Designing a nanobody against a bacterial ribonuclease P protein

The target was the protein component of ribonuclease P from Acidobacteriota, part of the enzyme that trims the 5′ ends of precursor tRNAs.

Target sequence: MPKSISLRKSQEFRTVYEKGKRLDGHFITVFVSPNHLDCHRLGITASRKVSLRAVDRNRLKRLIRETFRLSEIVVSSTEKRYDWVINVKRSLLKVKLADSLKDFQRLISCLAIEEESKTYQAGQEKP

Starting nanobody: QVQLQESGGGLVQAGGSLRLSCAASGIIHDDYIAAWYRQTPGKQRERIAIILILGFIFYVDSVKGRFTISRDDAKNTMYLQMNSLIPEDTAVYYCNLILIDDDDYDDFWGRGTQVTVSS

Predicted starting complex, target first:
Amino acid sequence: MPKSISLRKSQEFRTVYEKGKRLDGHFITVFVSPNHLDCHRLGITASRKVSLRAVDRNRLKRLIRETFRLSEIVVSSTEKRYDWVINVKRSLLKVKLADSLKDFQRLISCLAIEEESKTYQAGQEKP
Amino acid sequence: QVQLQESGGGLVQAGGSLRLSCAASGIIHDDYIAAWYRQTPGKQRERIAIILILGFIFYVDSVKGRFTISRDDAKNTMYLQMNSLIPEDTAVYYCNLILIDDDDYDDFWGRGTQVTVSS
Repeated sequence: MPKSISLRKSQEFRTVYEKGKRLDGHFITVFVSPNHLDCHRLGITASRKVSLRAVDRNRLKRLIRETFRLSEIVVSSTEKRYDWVINVKRSLLKVKLADSLKDFQRLISCLAIEEESKTYQAGQEKP
Repeated sequence: QVQLQESGGGLVQAGGSLRLSCAASGIIHDDYIAAWYRQTPGKQRERIAIILILGFIFYVDSVKGRFTISRDDAKNTMYLQMNSLIPEDTAVYYCNLILIDDDDYDDFWGRGTQVTVSS
């Protein structure tokens, strides 16, 4: 099973927001900062501005956790390890896991290309 | 319900090539993740190649430049072309398909096919 660790402390979130790279998707915003650890860590923000209903915010957090888990192999293909903070957008309420996956995987594939691209094999095509 | 069947494994001399096929039977959604794994005795199953939901492809370092994952959606078949094989590539190879549906997913595995690379 995945061994990702959660960000829990307010300072950990603040550090990623302040120092991390921002990647804007259709349904999420991703902040990512190198952490000098041997693992990736994930924090998720689903604010009351997205929905006042706790059931909605919990569903969105579950979607993001599954999205990250299903994409972890891509993030683990680099030598660096990162702290990730994902802010959900209101638009995520109306979509499903596949849309969340497409959004996140597109963003992190761009990050991987930018970081190390000299021997990278691109398979970016529509089915 | 999806069933996966690998084929194309066998015995090959070092430096040789093999092409593995993974045929899927059943209904395949448009949104899926496809991968090849391998496993040697006493070790955990290792993902070596993956096609992500938008078609991006990634490989582990040990197979980059030697192995190529591909798919033919018209035939519901995924392939792994393995070139420049070395004895360390000896393993059981499994195909894996993750079908995304609503807020969840279904995880399917083939039965595996043995690849043996002799020196």

The site was mostly helical. Target residues L63, L70, I73, V74, L97, A98 and L101 offered a hydrophobic surface, bordered by the positive charges of R59, R62, R69, K102 and R106 and by polar Q105 and S109. Numbering runs sequentially along each chain and follows no antibody scheme.

Each mutant was compared with the parent sequence, meaning the best design up to that point. All structures and binding effects here were computed, and only experiments could confirm them.

Mutant 1. D102I and D103N, both in the nanobody's CDR3, gave a far poorer predicted binder. In the parent sequence, D102 made a backbone hydrogen bond to target L97, while D103 formed a salt bridge with R59, hydrogen-bonded to R62 through the backbone and touched L63. The mutant had no reliable pose. Neutralizing D103 or crowding the loop with isoleucine could each have been responsible.

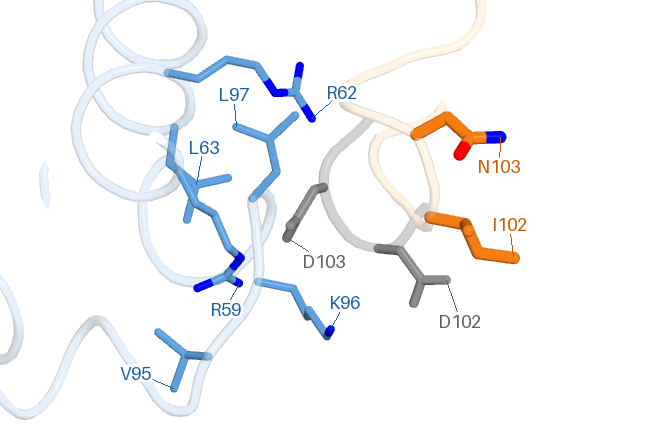
Nanobody mutations D102I and D103N laid onto the earlier design's pose near target R59, R62 and L97, with old side chains gray, new ones orange and target residues blue. These views use one predicted model apiece and draw its polar contacts as dashes; the text goes by what most predictions agree on, which may be fewer bonds.

Mutant 2. With F56H in CDR2 and D103Y in CDR3, the nanobody was expected to be a much weaker binder. F56 had rested against target R106 and S109. Histidine offered a smaller, more polar ring, and tyrosine could not replace D103's charge pairing with R59. No dependable pose emerged to separate the two effects.

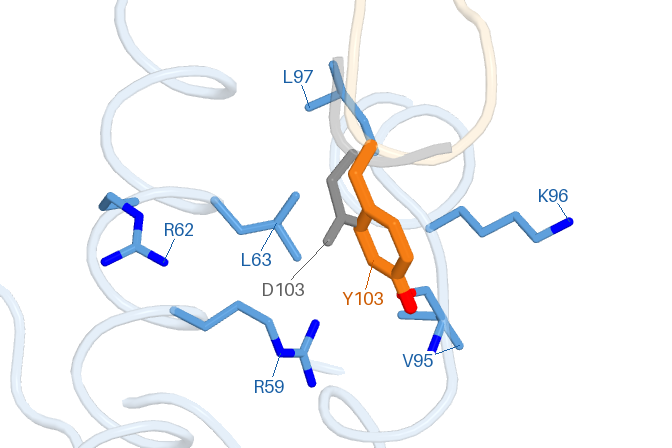
D103Y with target R59, R62, L63 and L97.

Mutant 3. Y59L, in CDR2, was neither a better nor a poorer predicted binder, so the parent sequence stayed. Neither tyrosine nor leucine made lasting contact with the target, which probably explains the indifference.

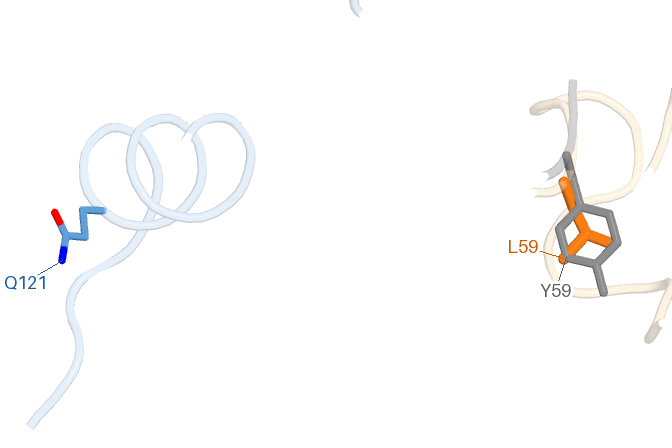
Y59L with target Q121.

Mutant 4. The CDR2 mutation I53V produced a far poorer predicted binder. I53 had nestled against target A98, L101 and K102, with a backbone hydrogen bond to Q105. Valine is only one carbon shorter, yet the mutant could not be placed with confidence. Isoleucine's extra reach apparently mattered for filling this patch.

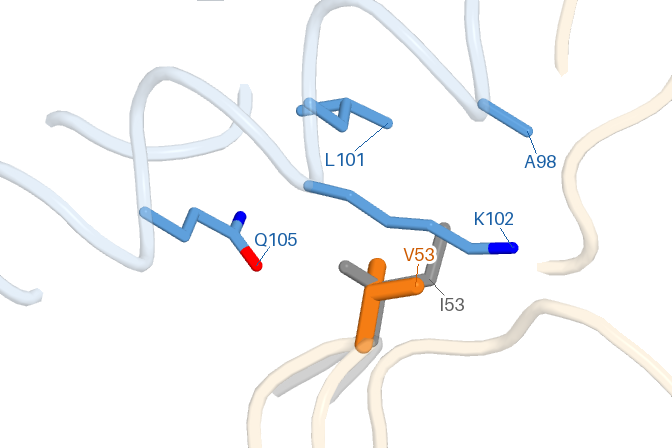
I53V with target A98, L101, K102 and Q105.

Mutant 5. D103L together with Y105W was expected to be a weaker binder. In the parent's CDR3, Y105 lay against target R69 and L70 and hydrogen-bonded to R69. Tryptophan is larger and lacks the hydroxyl, while leucine at 103 gave up the charge that faced R59. The pose was uncertain, and either change might have contributed.

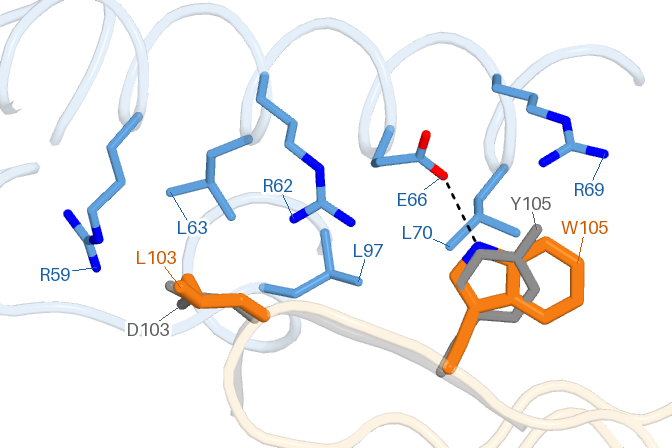
D103L and Y105W with target R59, R62, R69 and L70.

Mutant 6. L52M, in CDR2, made a better predicted binder and became the parent sequence. Methionine touched target V74 and Q105, just as leucine had. Elsewhere, nanobody I33 gained contact with target L101, and nanobody F58 lost contact with S109. The flexible, unbranched side chain may have let the surfaces settle together more comfortably.

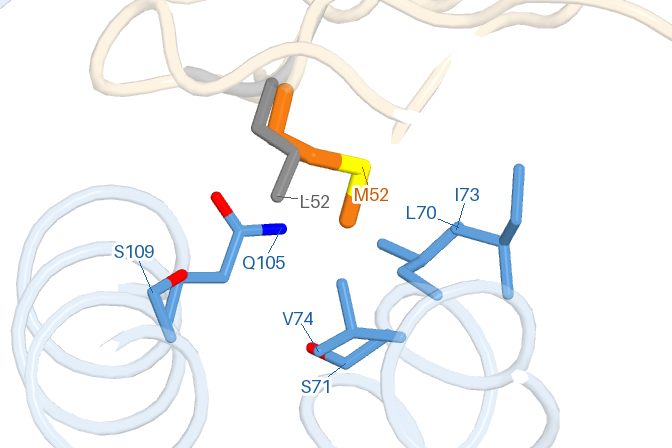
L52M with target S71, V74 and Q105.

Mutant 7. Combining I33L in CDR1 with F58Y in CDR2 gave what was expected to be a stronger binder, and both were carried forward. Position 33 still met target L101, and position 58 still met V74. Both swaps preserved hydrophobic packing, but the unchanged partners did not explain the gain or show which mutation supplied it.

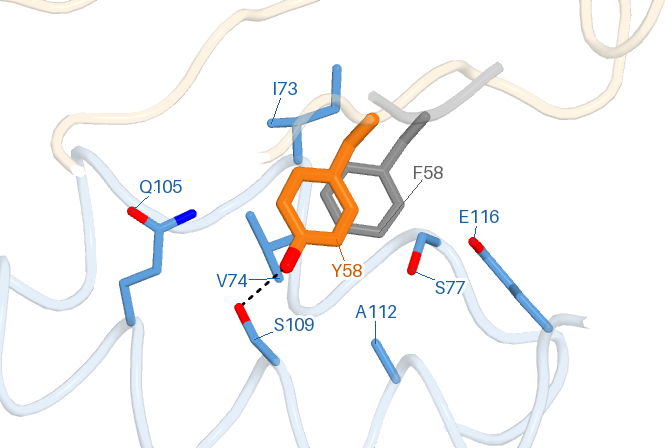
F58Y with target V74, Q105 and S109.

Mutant 8. D31T in CDR1, paired with D103S, was a much poorer predicted binder. D31 had touched target A98 and formed a salt bridge with K102, while D103 paired with R59. Small neutral side chains can make hydrogen bonds but cannot balance positive charges. Losing both pairings plausibly explained why no convincing pose was found.

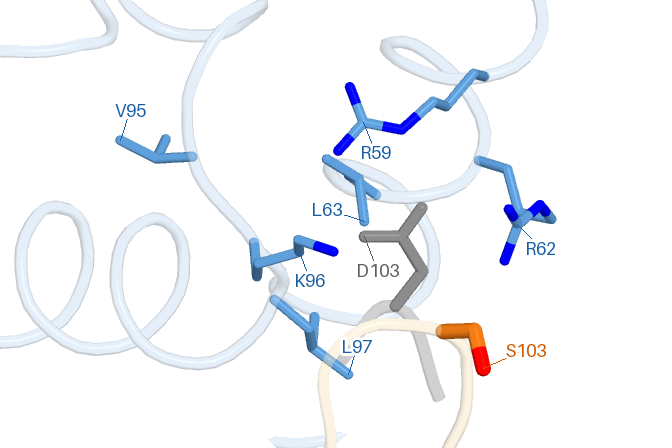
D103S laid onto the earlier design's pose, with target R59, R62 and L63.

Mutant 9. The pair M52K and D102Y was expected to be a far weaker binder. By now, nanobody M52 lay against target S71 as well as V74 and Q105. Lysine would bring a charge into that largely uncharged spot, and tyrosine would add bulk where the CDR3 backbone met L97. Without a trustworthy pose, both remained possible causes.

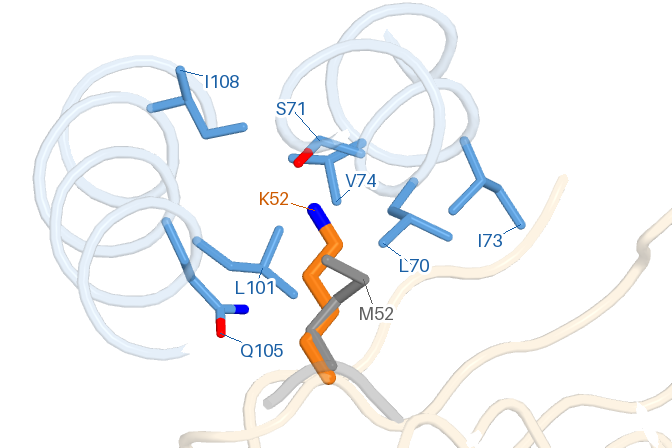
M52K laid onto the earlier design's pose, with target S71, V74 and Q105.

Mutant 10. A far poorer predicted binder came from F56I with D103F. Isoleucine replaced the flat ring that had lain against target Q105 and S109. Phenylalanine at 103 might have suited nearby L63, but it offered no charge for R59. The mutant's placement was too uncertain to assign blame.

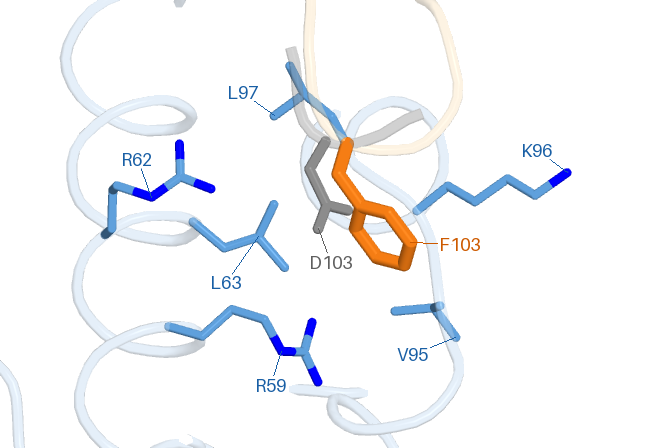
D103F with target R59, R62 and L63.

Mutant 11. D31F plus Y58S was expected to be a much weaker binder. The first mutation removed the acidic partner of target K102, and the second removed the ring that covered V74. No reliable pose remained, perhaps because charge pairing and hydrophobic packing were sacrificed together.

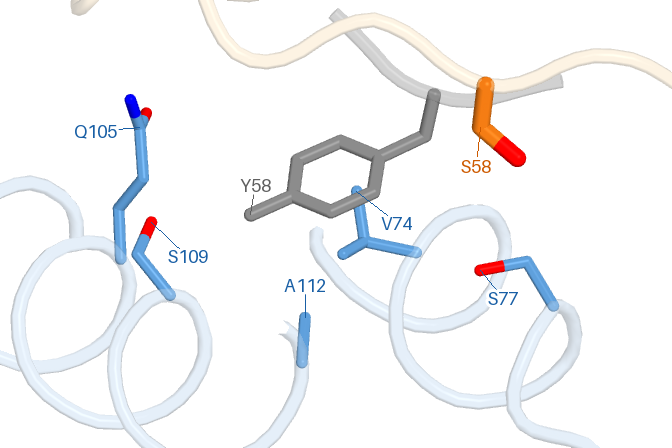
Y58S with target V74, Q105 and S109.

Mutant 12. Introducing M52W and Y105E left a far poorer predicted binder. Rigid tryptophan may have been too large for methionine's place beside target S71, V74 and Q105. Glutamate could in principle pair with R69, but it lacked the ring that Y105 laid against R69 and L70. These remained guesses, since the pose was unresolved.

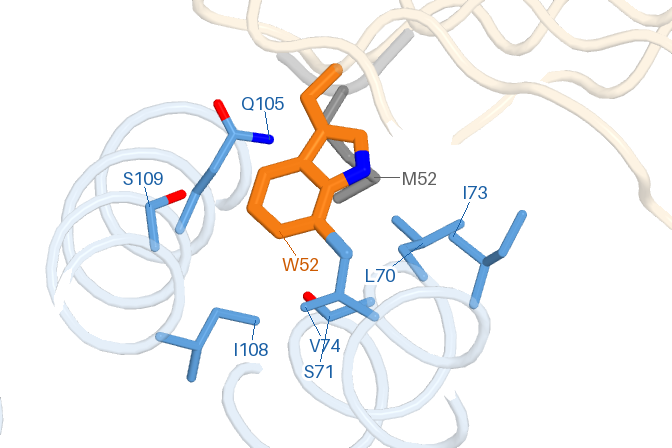
M52W with target S71, V74 and Q105.

Mutant 13. D101E and D102G, neighbors in CDR3, yielded a better predicted binder and formed the next parent sequence. Position 101 had no persistent target contact before or after. Glycine at 102 kept the backbone hydrogen bond to target L97, a bond that needs no side chain. Its flexibility may have eased the loop into place, although a contribution from E101 could not be excluded.

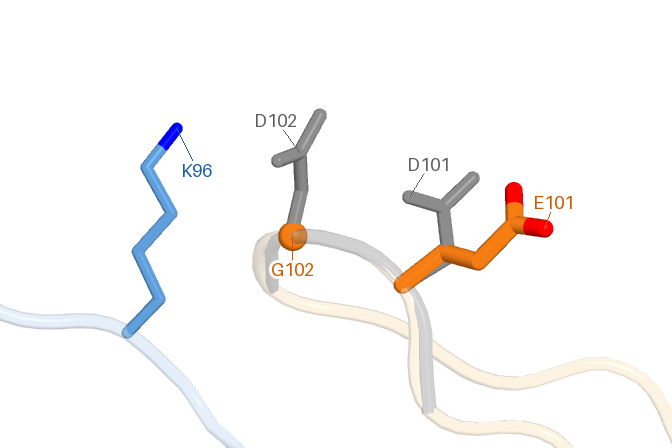
D101E and D102G with target K96.

Mutant 14. With D31L and G102R, the design was expected to be a far weaker binder. Leucine removed the salt bridge to target K102. Arginine put a long, positive side chain where glycine had bonded to L97, close to the target's own K96. Either could have accounted for the lack of a credible pose.

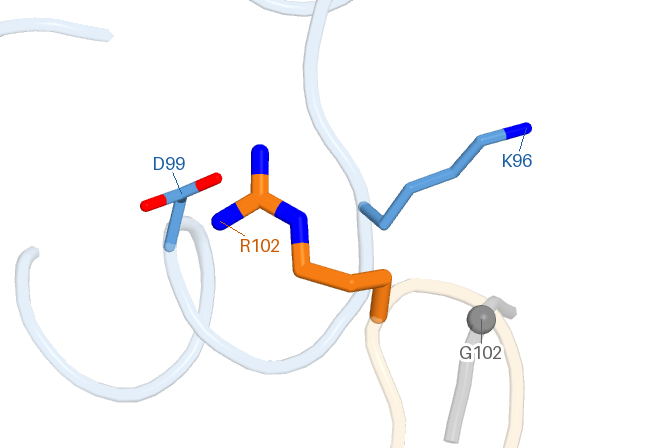
G102R with target K96 and D99.

Mutant 15. F56Y with Y59S was about as good a predicted binder as the parent sequence and was not kept. Tyrosine met target Q105 and S109 as phenylalanine had, and position 59 stayed out of steady contact. Nanobody D103 lost its backbone hydrogen bond to R62 at no evident cost. The ring at 56 seemed to tolerate an added hydroxyl.

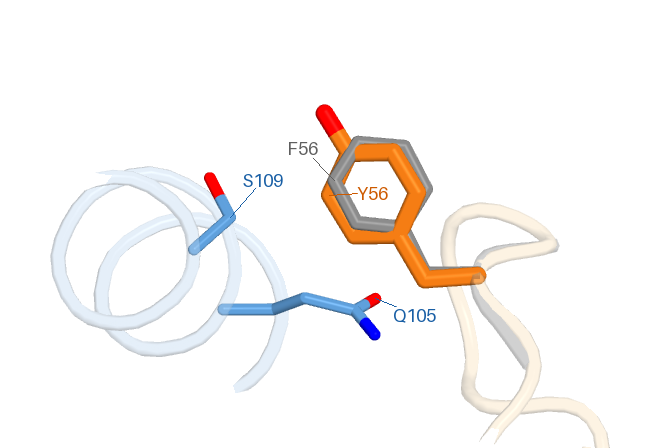
F56Y with target Q105 and S109.

Mutant 16. D104G, in CDR3, was expected to be neither a stronger nor a weaker binder, leaving the parent sequence in place. D104 had formed a salt bridge with target R62, whereas glycine only grazed L97. D103's backbone hydrogen bond to R62 also disappeared. The bonds to R62 therefore looked dispensable, a reminder that a salt bridge does not always add much.

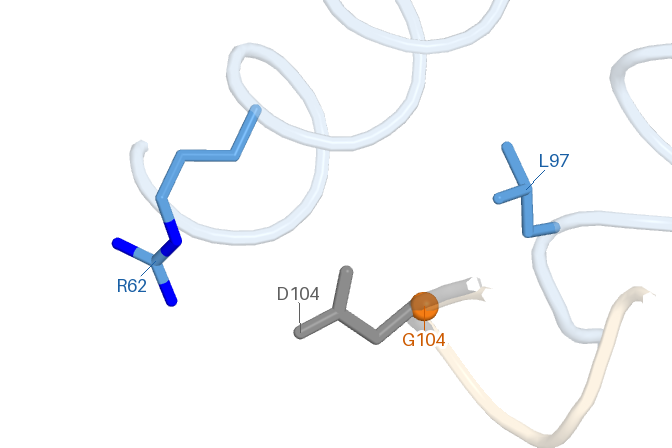
D104G with target R62 and L97.

Mutant 17. D31Y alongside F56H was a poorer predicted binder. Y31 touched target A98 and K102, but a hydrogen bond to K102 replaced the salt bridge. H56 hydrogen-bonded to S109 and no longer packed against it or Q105, while nanobody Y105 gained contact with L97. The new interactions apparently failed to make up for the lost charge, the lost packing or both.

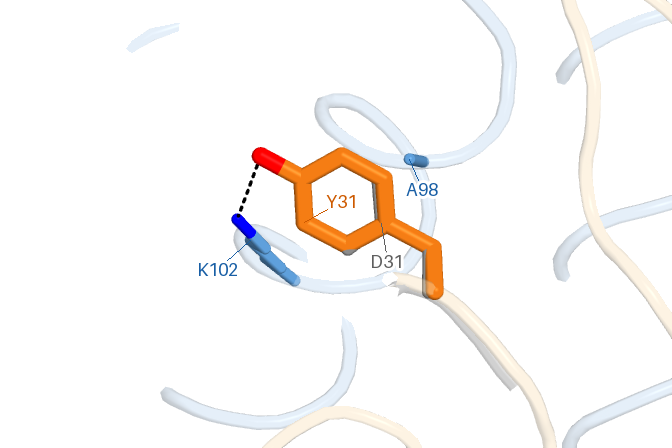
D31Y with target A98 and K102.

Mutant 18. G102I on its own was expected to be a much weaker binder. The backbone hydrogen bond to target L97 survived, so the contacts did not explain the drop. Isoleucine branches close to the backbone and may have strained a loop shape that glycine and aspartate could both accommodate.

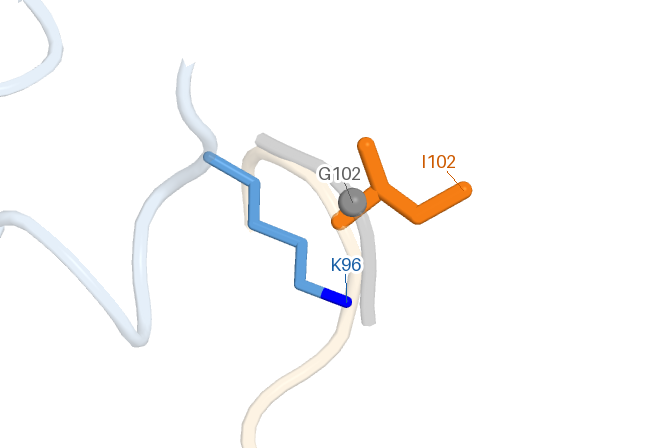
G102I with target K96.

The best design overall was mutant 13, which carried I33L, L52M, F58Y, D101E and D102G. It was a far better predicted binder than the starting nanobody, although its modelled interface was only moderately certain.

Final nanobody: QVQLQESGGGLVQAGGSLRLSCAASGIIHDDYLAAWYRQTPGKQRERIAIIMILGFIYYVDSVKGRFTISRDDAKNTMYLQMNSLIPEDTAVYYCNLILIEGDDYDDFWGRGTQVTVSS

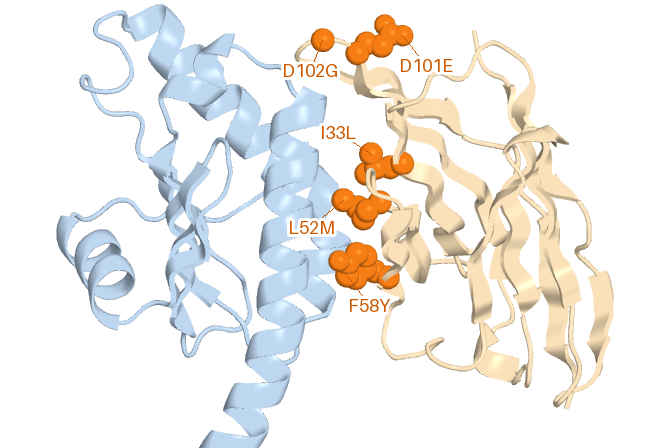
The final complex, with the target pale blue, the nanobody pale orange and side chains that differ from the start shown as orange spheres.

Against this target, the predictions favored closely fitted hydrophobic side chains at the center. The clearest cases were nanobody I53 against target A98, L101 and K102, where valine fell short, and M52 against S71, V74 and Q105, where methionine beat leucine. Nanobody L33, I50, I98 and I100 covered more of the hydrophobic surface, and L54 lay against K102, Q105 and R106. The best design also kept aromatic rings at 56, 58 and 105, with Y58 hydrogen-bonding to target S109 and Y105 to R69.

Around the edge, the predictions favored acidic partners for the target's positive charges, with nanobody D31 facing K102 and D103 facing R59. Every mutant that replaced either was a poorer predicted binder, though each also carried a second mutation. Nanobody positions 59 and 104 were more forgiving.

At nanobody position 102, the favored residue was glycine, introduced together with E101, which left the backbone to bond with target L97. The changes to avoid were isoleucine at 102 and valine at 53. On the less direct evidence of paired mutations, the predictions also argued against other bulky residues at 102, lysine or tryptophan at 52, and giving up the acids at 31 and 103.